Substitutions in a nanobody against anthranilate 1,2-dioxygenase

The target is the small subunit of a bacterial anthranilate 1,2-dioxygenase.

Target sequence: MMGLPTLEQMQLQHAAAQVNALHAELIDDDRLEEWPDLFEENCRYSVISAENHNRSLNLAAVFCDSRGMLVDRIVSLRRANIFPAHSYRHILGPTRVKSTSGQIVTTQTNYVVLMTRNDGQTSIYNSGKYVDEIDVSGAAPRFLSKTAIFDTHLIDTMMVRPI

Starting nanobody, numbered sequentially along the chain: QVQLVESGGGLVQAGGSLRLSCAASESTSSLISIGWFRQAPGPEREFVATIISVNDKTYYRNSVKGRFTISRDNAKNTVYLQMNNMKPEDTAVYYCAAEGAENAAPLFVYNYWGQGTQVTVSS

Here is the predicted structure of the unmutated complex.
């Protein structure tokens, strides 16, 4: 049952919402070289379907276990000459603080990613939720863990962007 | 479309070694990364090792660091996993997986998979 938040609870929720907003902004603006800075050095980033998250199915979870691995995969992407054919726009729901443990805040945030093609048509590319662990011990909040759990296994193979 | 074919699995005694091979149908330099996952009896497929195509940097699950080595031969479009000092907990089906450049949406999804090769470590 929800009561009025304390100032500390409001500050934690705001910090978590801000880092998720910046996550979306950097990806949508194709500022992928800056995006790993949102993560702790020893972070985890995973993308998995809701079906695979609830079951051990064959669909791959994306797994990165460090900021360095994120950086290296972005560099590899850039050198492979992948050209985004479309524009993306993340629309985020409210970030809910689910719990805290020391300096780690666990949150859940719903998301929808819209895609706009060169002909001007906009459609839903992906939807799901983030389940995040955010480290608030430093000067800026950073993801210790981000798990994007998407609702559908149908992924348009013409698009290459982080969720 | 990238096809991946694993080979080299089998039975090995604890402390022994095996080398897995993954042959790719296209140049491994056109992929973002190529690596290995494994699935023991149970629900989850776990990351083992990967090599990043642009710089050949390697990343390993902590439990295999120092024992397993991933490498590639660009001339043969083949990635290897050298597994030394094997333990019974390494028993699993090993899958080669690749992160493709043209259809990795969302990014960092391993979207090409081999059929898997069984590795069994007896005590």
């Amino acid at each position: 049952m929800m009561g009025l938040p304390t100032l500390e609870q409001m500050q934690l929720q705001h910090a978590a919402a801000q880092v998720n907003a910046l996550h979306a902004e950097l990806i949508d603006d194709d500022r992928l070289e800056e995006w790993p800075d949102l993560f702790e050095e020893n972070c985890r980033y995973s993308v998995i379907s809701a079906e695979n998250h609830n079951r051990s199915l064959n669909l791959a979870a994306v797994f990165c276990d460090s900021r360095g691995m994120l950086v290296d995969r972005i560099v590899s992407l850039r050198r492979a000459n992948i050209f985004p054919a479309h524009s993306y726009r993340h629309i985020l729901g409210p970030t809910r603080v689910k719990s805290t443990s020391g300096q780690i805040v666990t949150t859940q945030t719903n998301y929808v990613v819209l895609m706009t093609r060169n002909d001007g048509q906009t459609s839903i590319y992906n939807s799901g939720k983030y389940v995040d662990e955010i480290d608030v011990s430093g000067a800026a909040p950073r993801f210790l863990s981000k798990t994007a759990i998407f609702d559908t296994h149908l992924i348009d193979t013409m698009m290459v962007r982080p969720i | 479309q990238v096809q991946l074919v694993e080979s080299g699995g089998g039975l090995v005694q604890a402390g022994g070694s095996l080398r897995l091979s993954c042959a790719a149908s296209e140049s491994t330099s056109s992929l973002i990364s190529i690596g290995w996952f494994r699935q023991a009896p149970g629900p989850e497929r776990e990351f083992v090792a990967t090599i990043i195509s642009v710089n050949d940097k390697t990343y390993y699950r902590n439990s295999v660091k120092g024992r397993f080595t991933i490498s590639r031969d660009n001339a043969k479009n083949t990635v290897y996993l050298q597994m030394n000092n094997m333990k019974p907990e390494d028993t699993a089906v090993y899958y080669c997986a690749a992160e493709g450049a043209e259809n990795a949406a969302p990014l960092f999804v391993y979207n090409y998979w081999g059929q898997g090769t069984q590795v069994t470590v007896s005590s």

All structures and binding effects here are model predictions, and experiments might show something different.

1. What follows from V54L and E102Y in the starting nanobody, our first template? V54 in CDR2 rests against target V75, S76 and R79, while E102 in CDR3 grazes target I82. Prediction: The modelled interface deteriorates, and the template stays. No reliable binding arrangement emerges, so contacts cannot show whether either larger side chain is responsible.

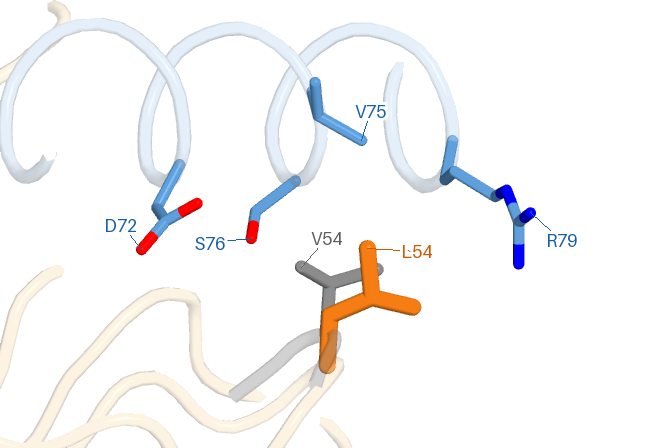
V54L beside target D72, V75, S76 and R79, with the old side chain gray, the new one orange and target residues blue. The close-ups each come from a single predicted structure, whose polar contacts are dashed; the text follows the consensus of the predictions, so the two can differ.

2. How do N55I, A105P and P106F fare together? N55 in CDR2 brushes target D72; in CDR3, A105 meets target M159 and P106 meets target V47 and I163. Prediction: The modelled interface is about as good as before, so the template is unchanged. The binder shifts, with I55 against target D72 and R79, P105 hydrogen-bonding through its backbone to target Y125 and M159, and F106 in a patch including target Y125, F150 and I155. Lost contacts at binder I32 and V54 may offset these gains.

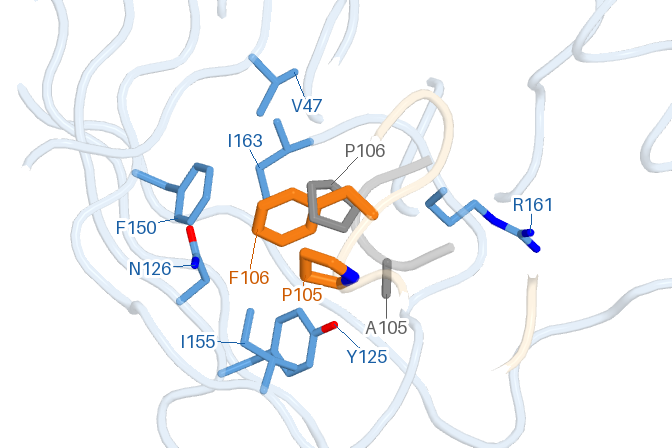
P106F and A105P with target V47, Y125, F150, I155 and I163.

3. What about S33E, Y59K and E102F? S33 in CDR1 lightly contacts target R73, and E102 grazes target I82. Y59 in CDR2 lies against target G68, M69 and D72, hydrogen-bonding to D72 and the G68 backbone. Prediction: The modelled interface deteriorates sharply, and the template stands. The binder has no dependable placement. Losing the well-connected tyrosine may contribute, but its effect is not isolated.

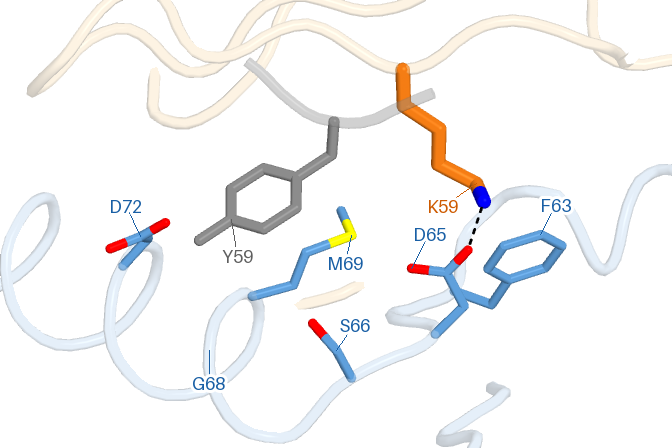
Y59K near target G68, M69 and D72.

4. Do K57H, E102V and N103Q make a difference? K57 in CDR2 forms a salt bridge with target D72; in CDR3, E102 skims target I82 and N103 skims target T157 and V160. Prediction: The modelled interface holds roughly level, leaving the template in place. H57 hydrogen-bonds to target D72, perhaps compensating for the salt bridge, while V102 and Q103 remain peripheral.

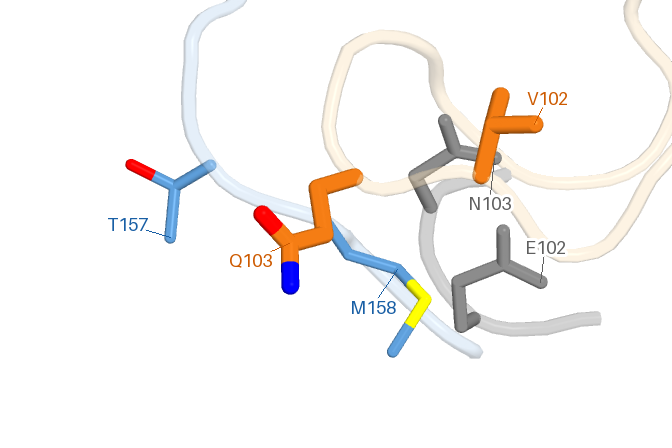
N103Q and E102V near target T157 and M158.

5. What happens when N55I and A105P are combined with Y59H? N55 brushes target D72, A105 meets target M159, and Y59 contacts target G68, M69 and D72. Prediction: The modelled interface improves, and all three substitutions enter the template. In a shifted pose, I55 lies against target D72, S76 and R79, H59 retains a hydrogen bond to target D72, and P105 only grazes target M159. Isoleucine may cover the helix surface better than asparagine, although round 2 shows it does not guarantee a gain.

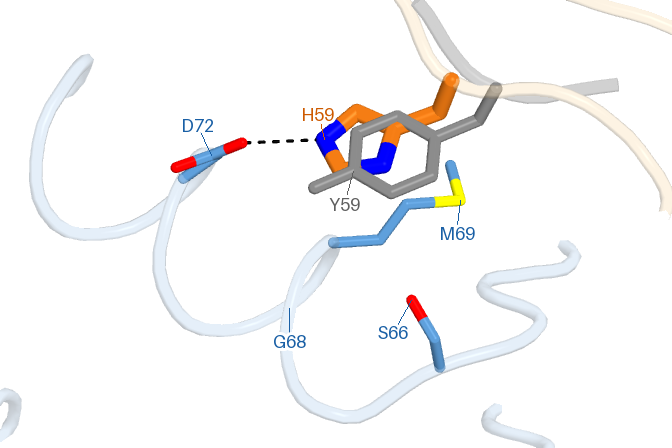
Y59H beside target G68, M69 and D72.

6. Where do I32W, D56G and P106F lead? In the present template, neither I32 in CDR1 nor D56 in CDR2 has a persistent target contact, and P106 touches target I155. Prediction: A large improvement in the modelled interface makes this the template. The pose moves: W32 covers target R73, S76 and I82, while F106 nestles among target W35, R73, I74, L77 and V160 to P162. G56 makes no lasting contact. Burying both aromatic side chains probably helps; the same F106 occupied another patch in round 2, so context appears to matter.

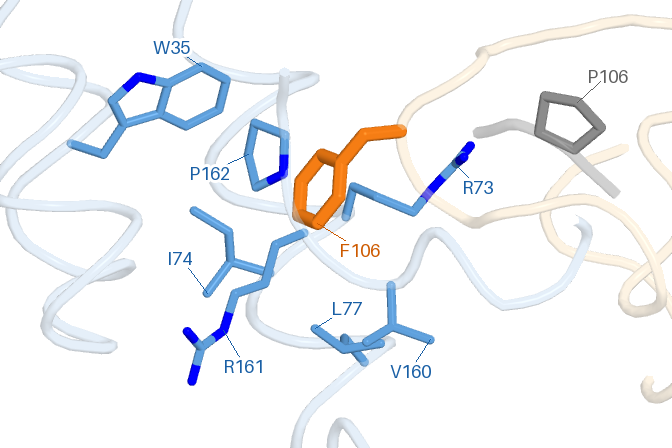
P106F, with the old binder overlaid on the new pose, among target W35, R73, I74, L77 and V160 to P162.

7. What comes of I55N, A104L and P105A? I55 contacts target D72, V75 and R79, and A104 in CDR3 skims target T157 and M159. P105 meets target R73, L77 and V160, with a backbone hydrogen bond to R73. Prediction: The modelled interface deteriorates greatly, so the template is retained. As the binder shifts, N55 hydrogen-bonds to target D72, L104 reaches target I82 and A105 meets target M159. Reduced packing along the target helix is a plausible cost.

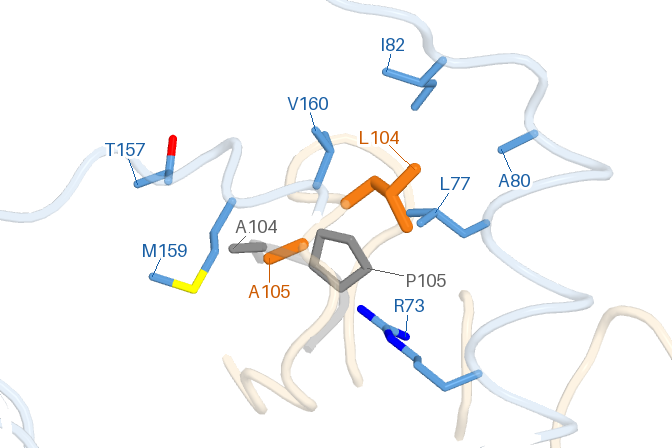
P105A and A104L near target R73, L77, I82, M159 and V160.

8. How does the template respond to I52L, E99Q and L107N? I52 in CDR2 brushes target D72 and S76; in CDR3, E99 forms a salt bridge with target R73 and L107 contacts target V47 and I155. Prediction: Marked deterioration of the modelled interface leaves the template as it is. L52 meets target D72 and R73, Q99 hydrogen-bonds to R73, and N107 bonds to the target backbone at D156 and M159. These gains may not repay the lost hydrophobic contacts and the salt bridges lost at binder positions 99 and 57.

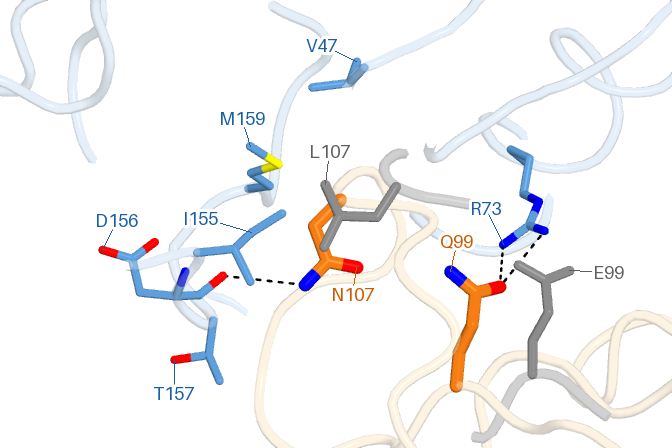
L107N and E99Q with target V47, R73, I155, D156 and M159.

9. What do T50I and V109L bring? T50 in CDR2 grazes target M69, and V109 in CDR3 grazes target A61 and V62. Prediction: The modelled interface improves, and both substitutions join the template. I50 and L109 make the same light contacts as their predecessors. Binder F108 gains target M69 while other contacts disappear, so the contacts do not clearly explain the gain.

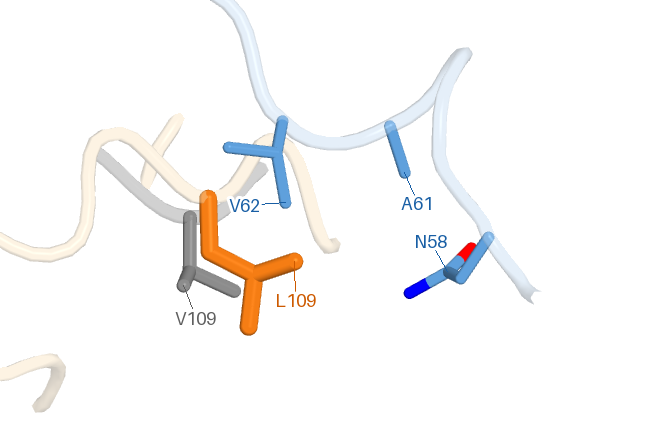
V109L near target N58, A61 and V62.

10. What is the effect of I55Y and P105Y? I55 lies against target D72, V75 and R79, and P105 against target R73, L77 and V160. Prediction: The modelled interface deteriorates severely, and the template remains. No trustworthy pose is found. Tyrosine might be too bulky at either site, but no contacts are available to confirm this.

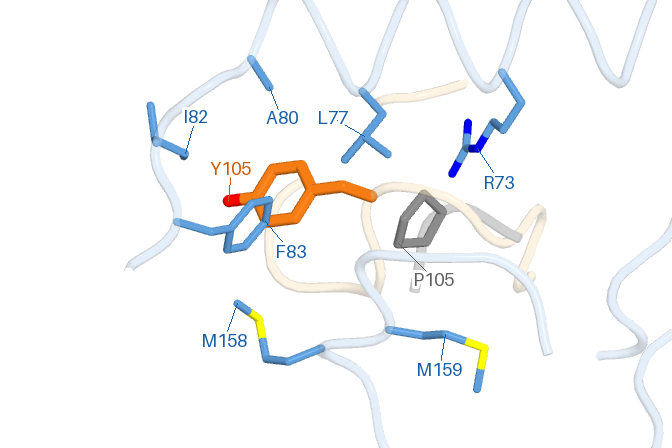
P105Y with target R73, L77, I82 and M159.

11. How do I50V and F106Y play out? I50 skims target M69, while F106 fills the pocket between target W35, R73, I74, L77 and V160 to P162. Prediction: The template is kept, as the modelled interface deteriorates substantially. V50 contacts target M69, but Y106 moves to the Y125, F150 and I155 patch of the target seen in round 2. The largely nonpolar pocket may accommodate a hydroxyl poorly.

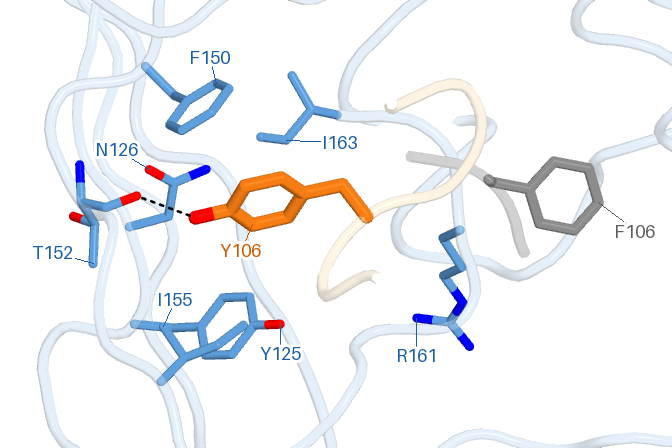
F106Y, with the old binder overlaid on the new pose, near target Y125, N126, F150, I155 and I163.

12. What results from I52H, V54E and Y110K? I52 contacts target D72, and V54 contacts target S76 and R79. Y110 in CDR3 rests on target F63 and shares a backbone hydrogen bond with target A61. Prediction: The modelled interface suffers a large deterioration, and the template carries on. The pose shifts, H52 only brushes target D72 and S76, and E54 meets target R79 without a salt bridge. K110 loses both of the tyrosine's partners, probably loosening that edge.

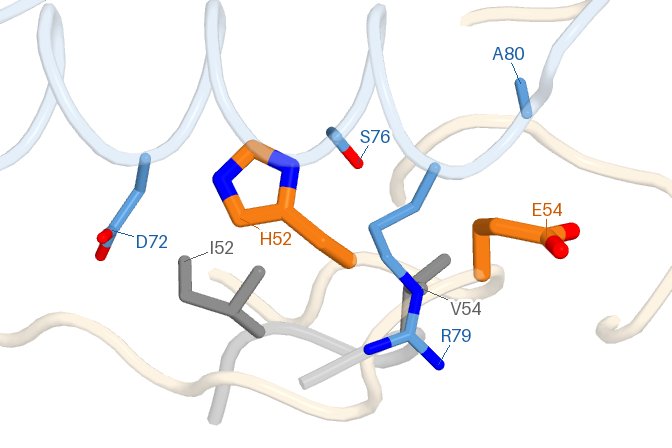
V54E and I52H beside target D72, S76, R79 and A80.

13. What about V54Y, E99D and A104R? V54 touches target S76 and R79, E99 pairs with target R73, and A104 contacts target M158. Prediction: The modelled interface deteriorates heavily, with no change of template. Y54 meets target R79 and A80, D99 keeps the salt bridge, and R104 skims target T157 and M159. Binder W32 and P105 both lose their packing against target R73, suggesting that preserving the charge pair is not enough.

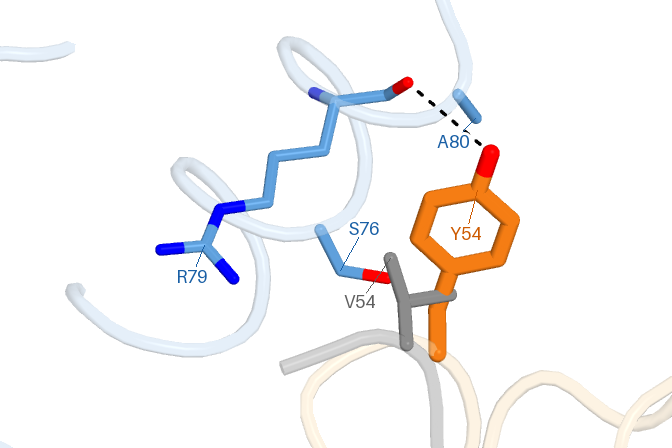
V54Y near target S76, R79 and A80.

14. How do W32E, F106M and F108M fare? W32 covers target R73, S76, L77 and I82, and F106 occupies its pocket. F108 in CDR3 contacts target Y45, C64, M69, L70 and R73, with a backbone hydrogen bond to target F63. Prediction: A steep deterioration of the modelled interface leaves the template standing. E32 merely grazes target R73 and S76, M106 loses target W35, R73 and I74, and M108 keeps only target Y45 and R73. The flexible replacements probably fill these spaces less fully than rings.

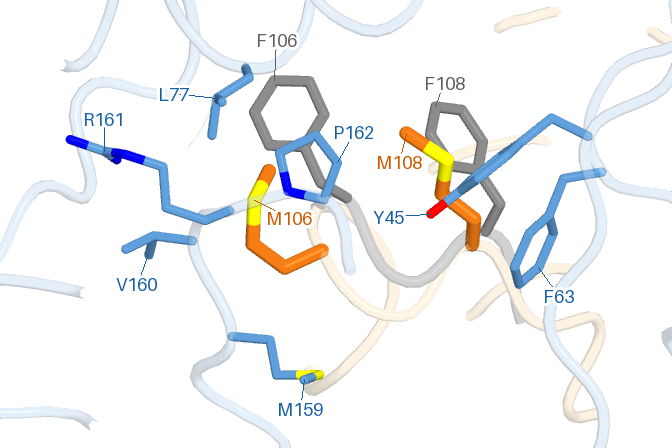
F106M and F108M, with the old binder overlaid on the new pose, near target Y45, F63, L77 and M159 to P162.

15. What follows from K57N, P105G and L109N? K57 forms a salt bridge with target D72, P105 meets target R73, L77 and V160, and L109 brushes target A61 and V62. Prediction: The modelled interface deteriorates strongly, so the template persists. N57 hydrogen-bonds to target D72, N109 has no stable partner, and G105 keeps only its backbone bond to target R73. Glycine removes proline's packing and may leave the loop too flexible.

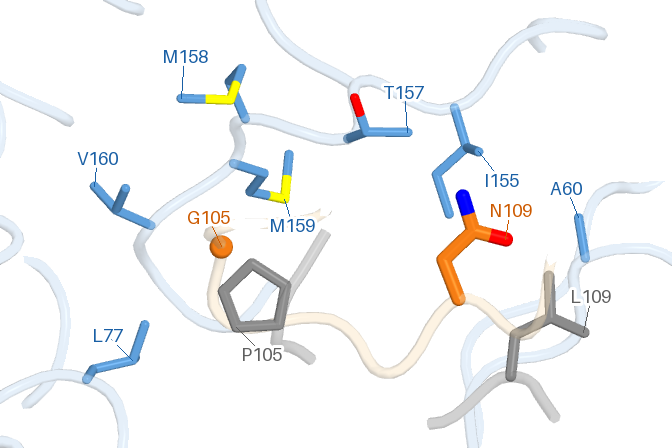
P105G and L109N with target A60, L77, M159 and V160.

16. Where do L107T, F108L and Y110F take the design? L107 touches target V47, F108 contacts target Y45, C64, M69, L70 and R73, and Y110 rests on target F63. Prediction: Again the template stays, because the modelled interface deteriorates sharply. T107 hydrogen-bonds to the target backbone at T157 and M159, L108 loses target M69 and L70, and F110 only skims target A61. The backbone bonds to target F63 and A61 disappear, suggesting that this stretch of CDR3 is displaced.

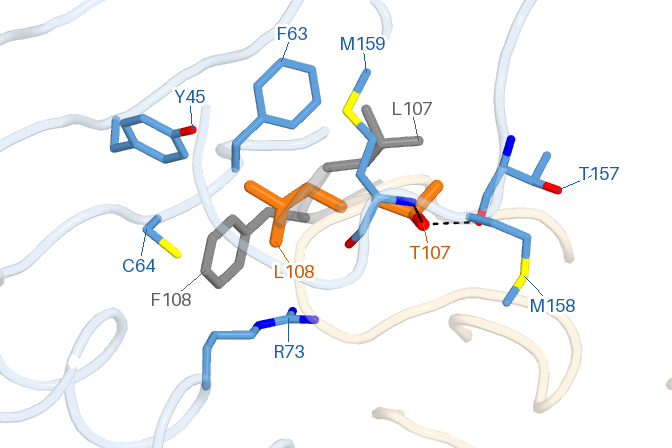
F108L and L107T with target Y45, F63, C64, R73, T157 and M159.

17. What do H59D and F106L do? H59 contacts target G68 and M69 and hydrogen-bonds to target D72, while F106 sits in its pocket. Prediction: The modelled interface deteriorates greatly, and the template is unchanged. In a shifted pose, D59 lies near the like-charged target D72, and L106 no longer reaches target W35 or I74. Repulsion and an underfilled pocket could both contribute.

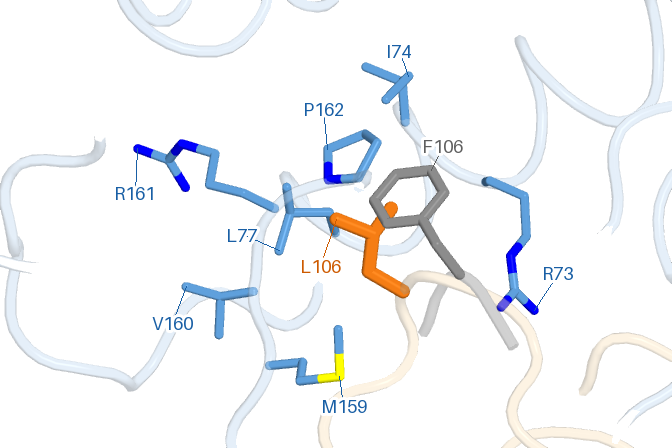
F106L among target R73, I74, L77 and M159 to P162.

18. What happens with P105Q, F106Y and Y110G? P105 meets target R73, L77 and V160, F106 fills the adjoining pocket, and Y110 contacts target A61 and F63. Prediction: The deterioration of the modelled interface is large, and the template holds. Q105 lies along target T157, M158 and V160, Y106 contacts only target T157, and G110 has no steady partner. As in round 11, tyrosine leaves the pocket, consistent with a poor fit for its hydroxyl.

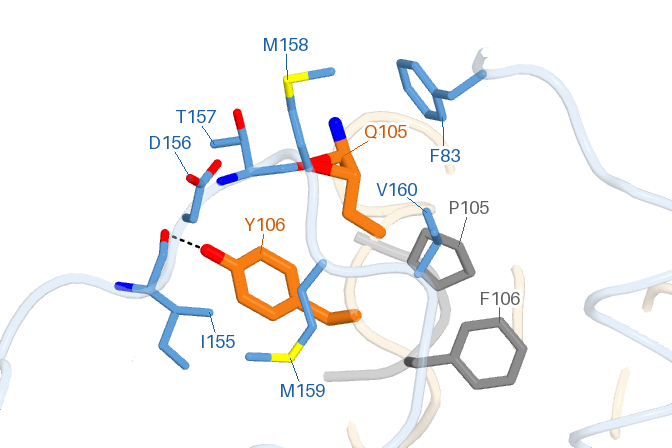
F106Y and P105Q, with the old binder overlaid on the new pose, near target T157, M158, M159 and V160.

The best design overall is the template from round 9, carrying I32W, T50I, N55I, D56G, Y59H, A105P, P106F and V109L. Its modelled interface is far better than the starting one and is predicted with confidence.

Final nanobody: QVQLVESGGGLVQAGGSLRLSCAASESTSSLWSIGWFRQAPGPEREFVAIIISVIGKTHYRNSVKGRFTISRDNAKNTVYLQMNNMKPEDTAVYYCAAEGAENAPFLFLYNYWGQGTQVTVSS

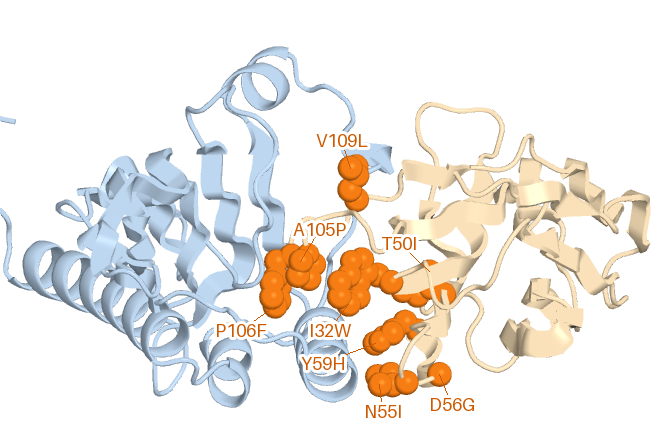
The final complex, with the target pale blue, the binder pale orange and side chains that differ from the start as orange spheres.

Since substitutions always come in groups, the preference at any single position is an inference. The predictions favor a binder that covers the target's helical stretch from G68 to R79 and the neighboring loops with well-fitted rings. That means tryptophan at binder position 32 over target R73 and L77, proline at 105, phenylalanine at 106 in the pocket lined by target W35, I74 and L77, and phenylalanine at 108 against target Y45 and M69. Binder Y110 holds the edge at target A61 and F63.

Around these, the predictions favor aliphatic side chains at binder positions 52, 54, 55 and 107, with E99 pairing with target R73, and K57 and H59 engaging target D72. They disfavor designs that put tyrosine or a nonaromatic residue in place of F106, remove P105, place an acid beside target D72, or trade hydrophobic packing for extra hydrogen bonds to the target loop around M159.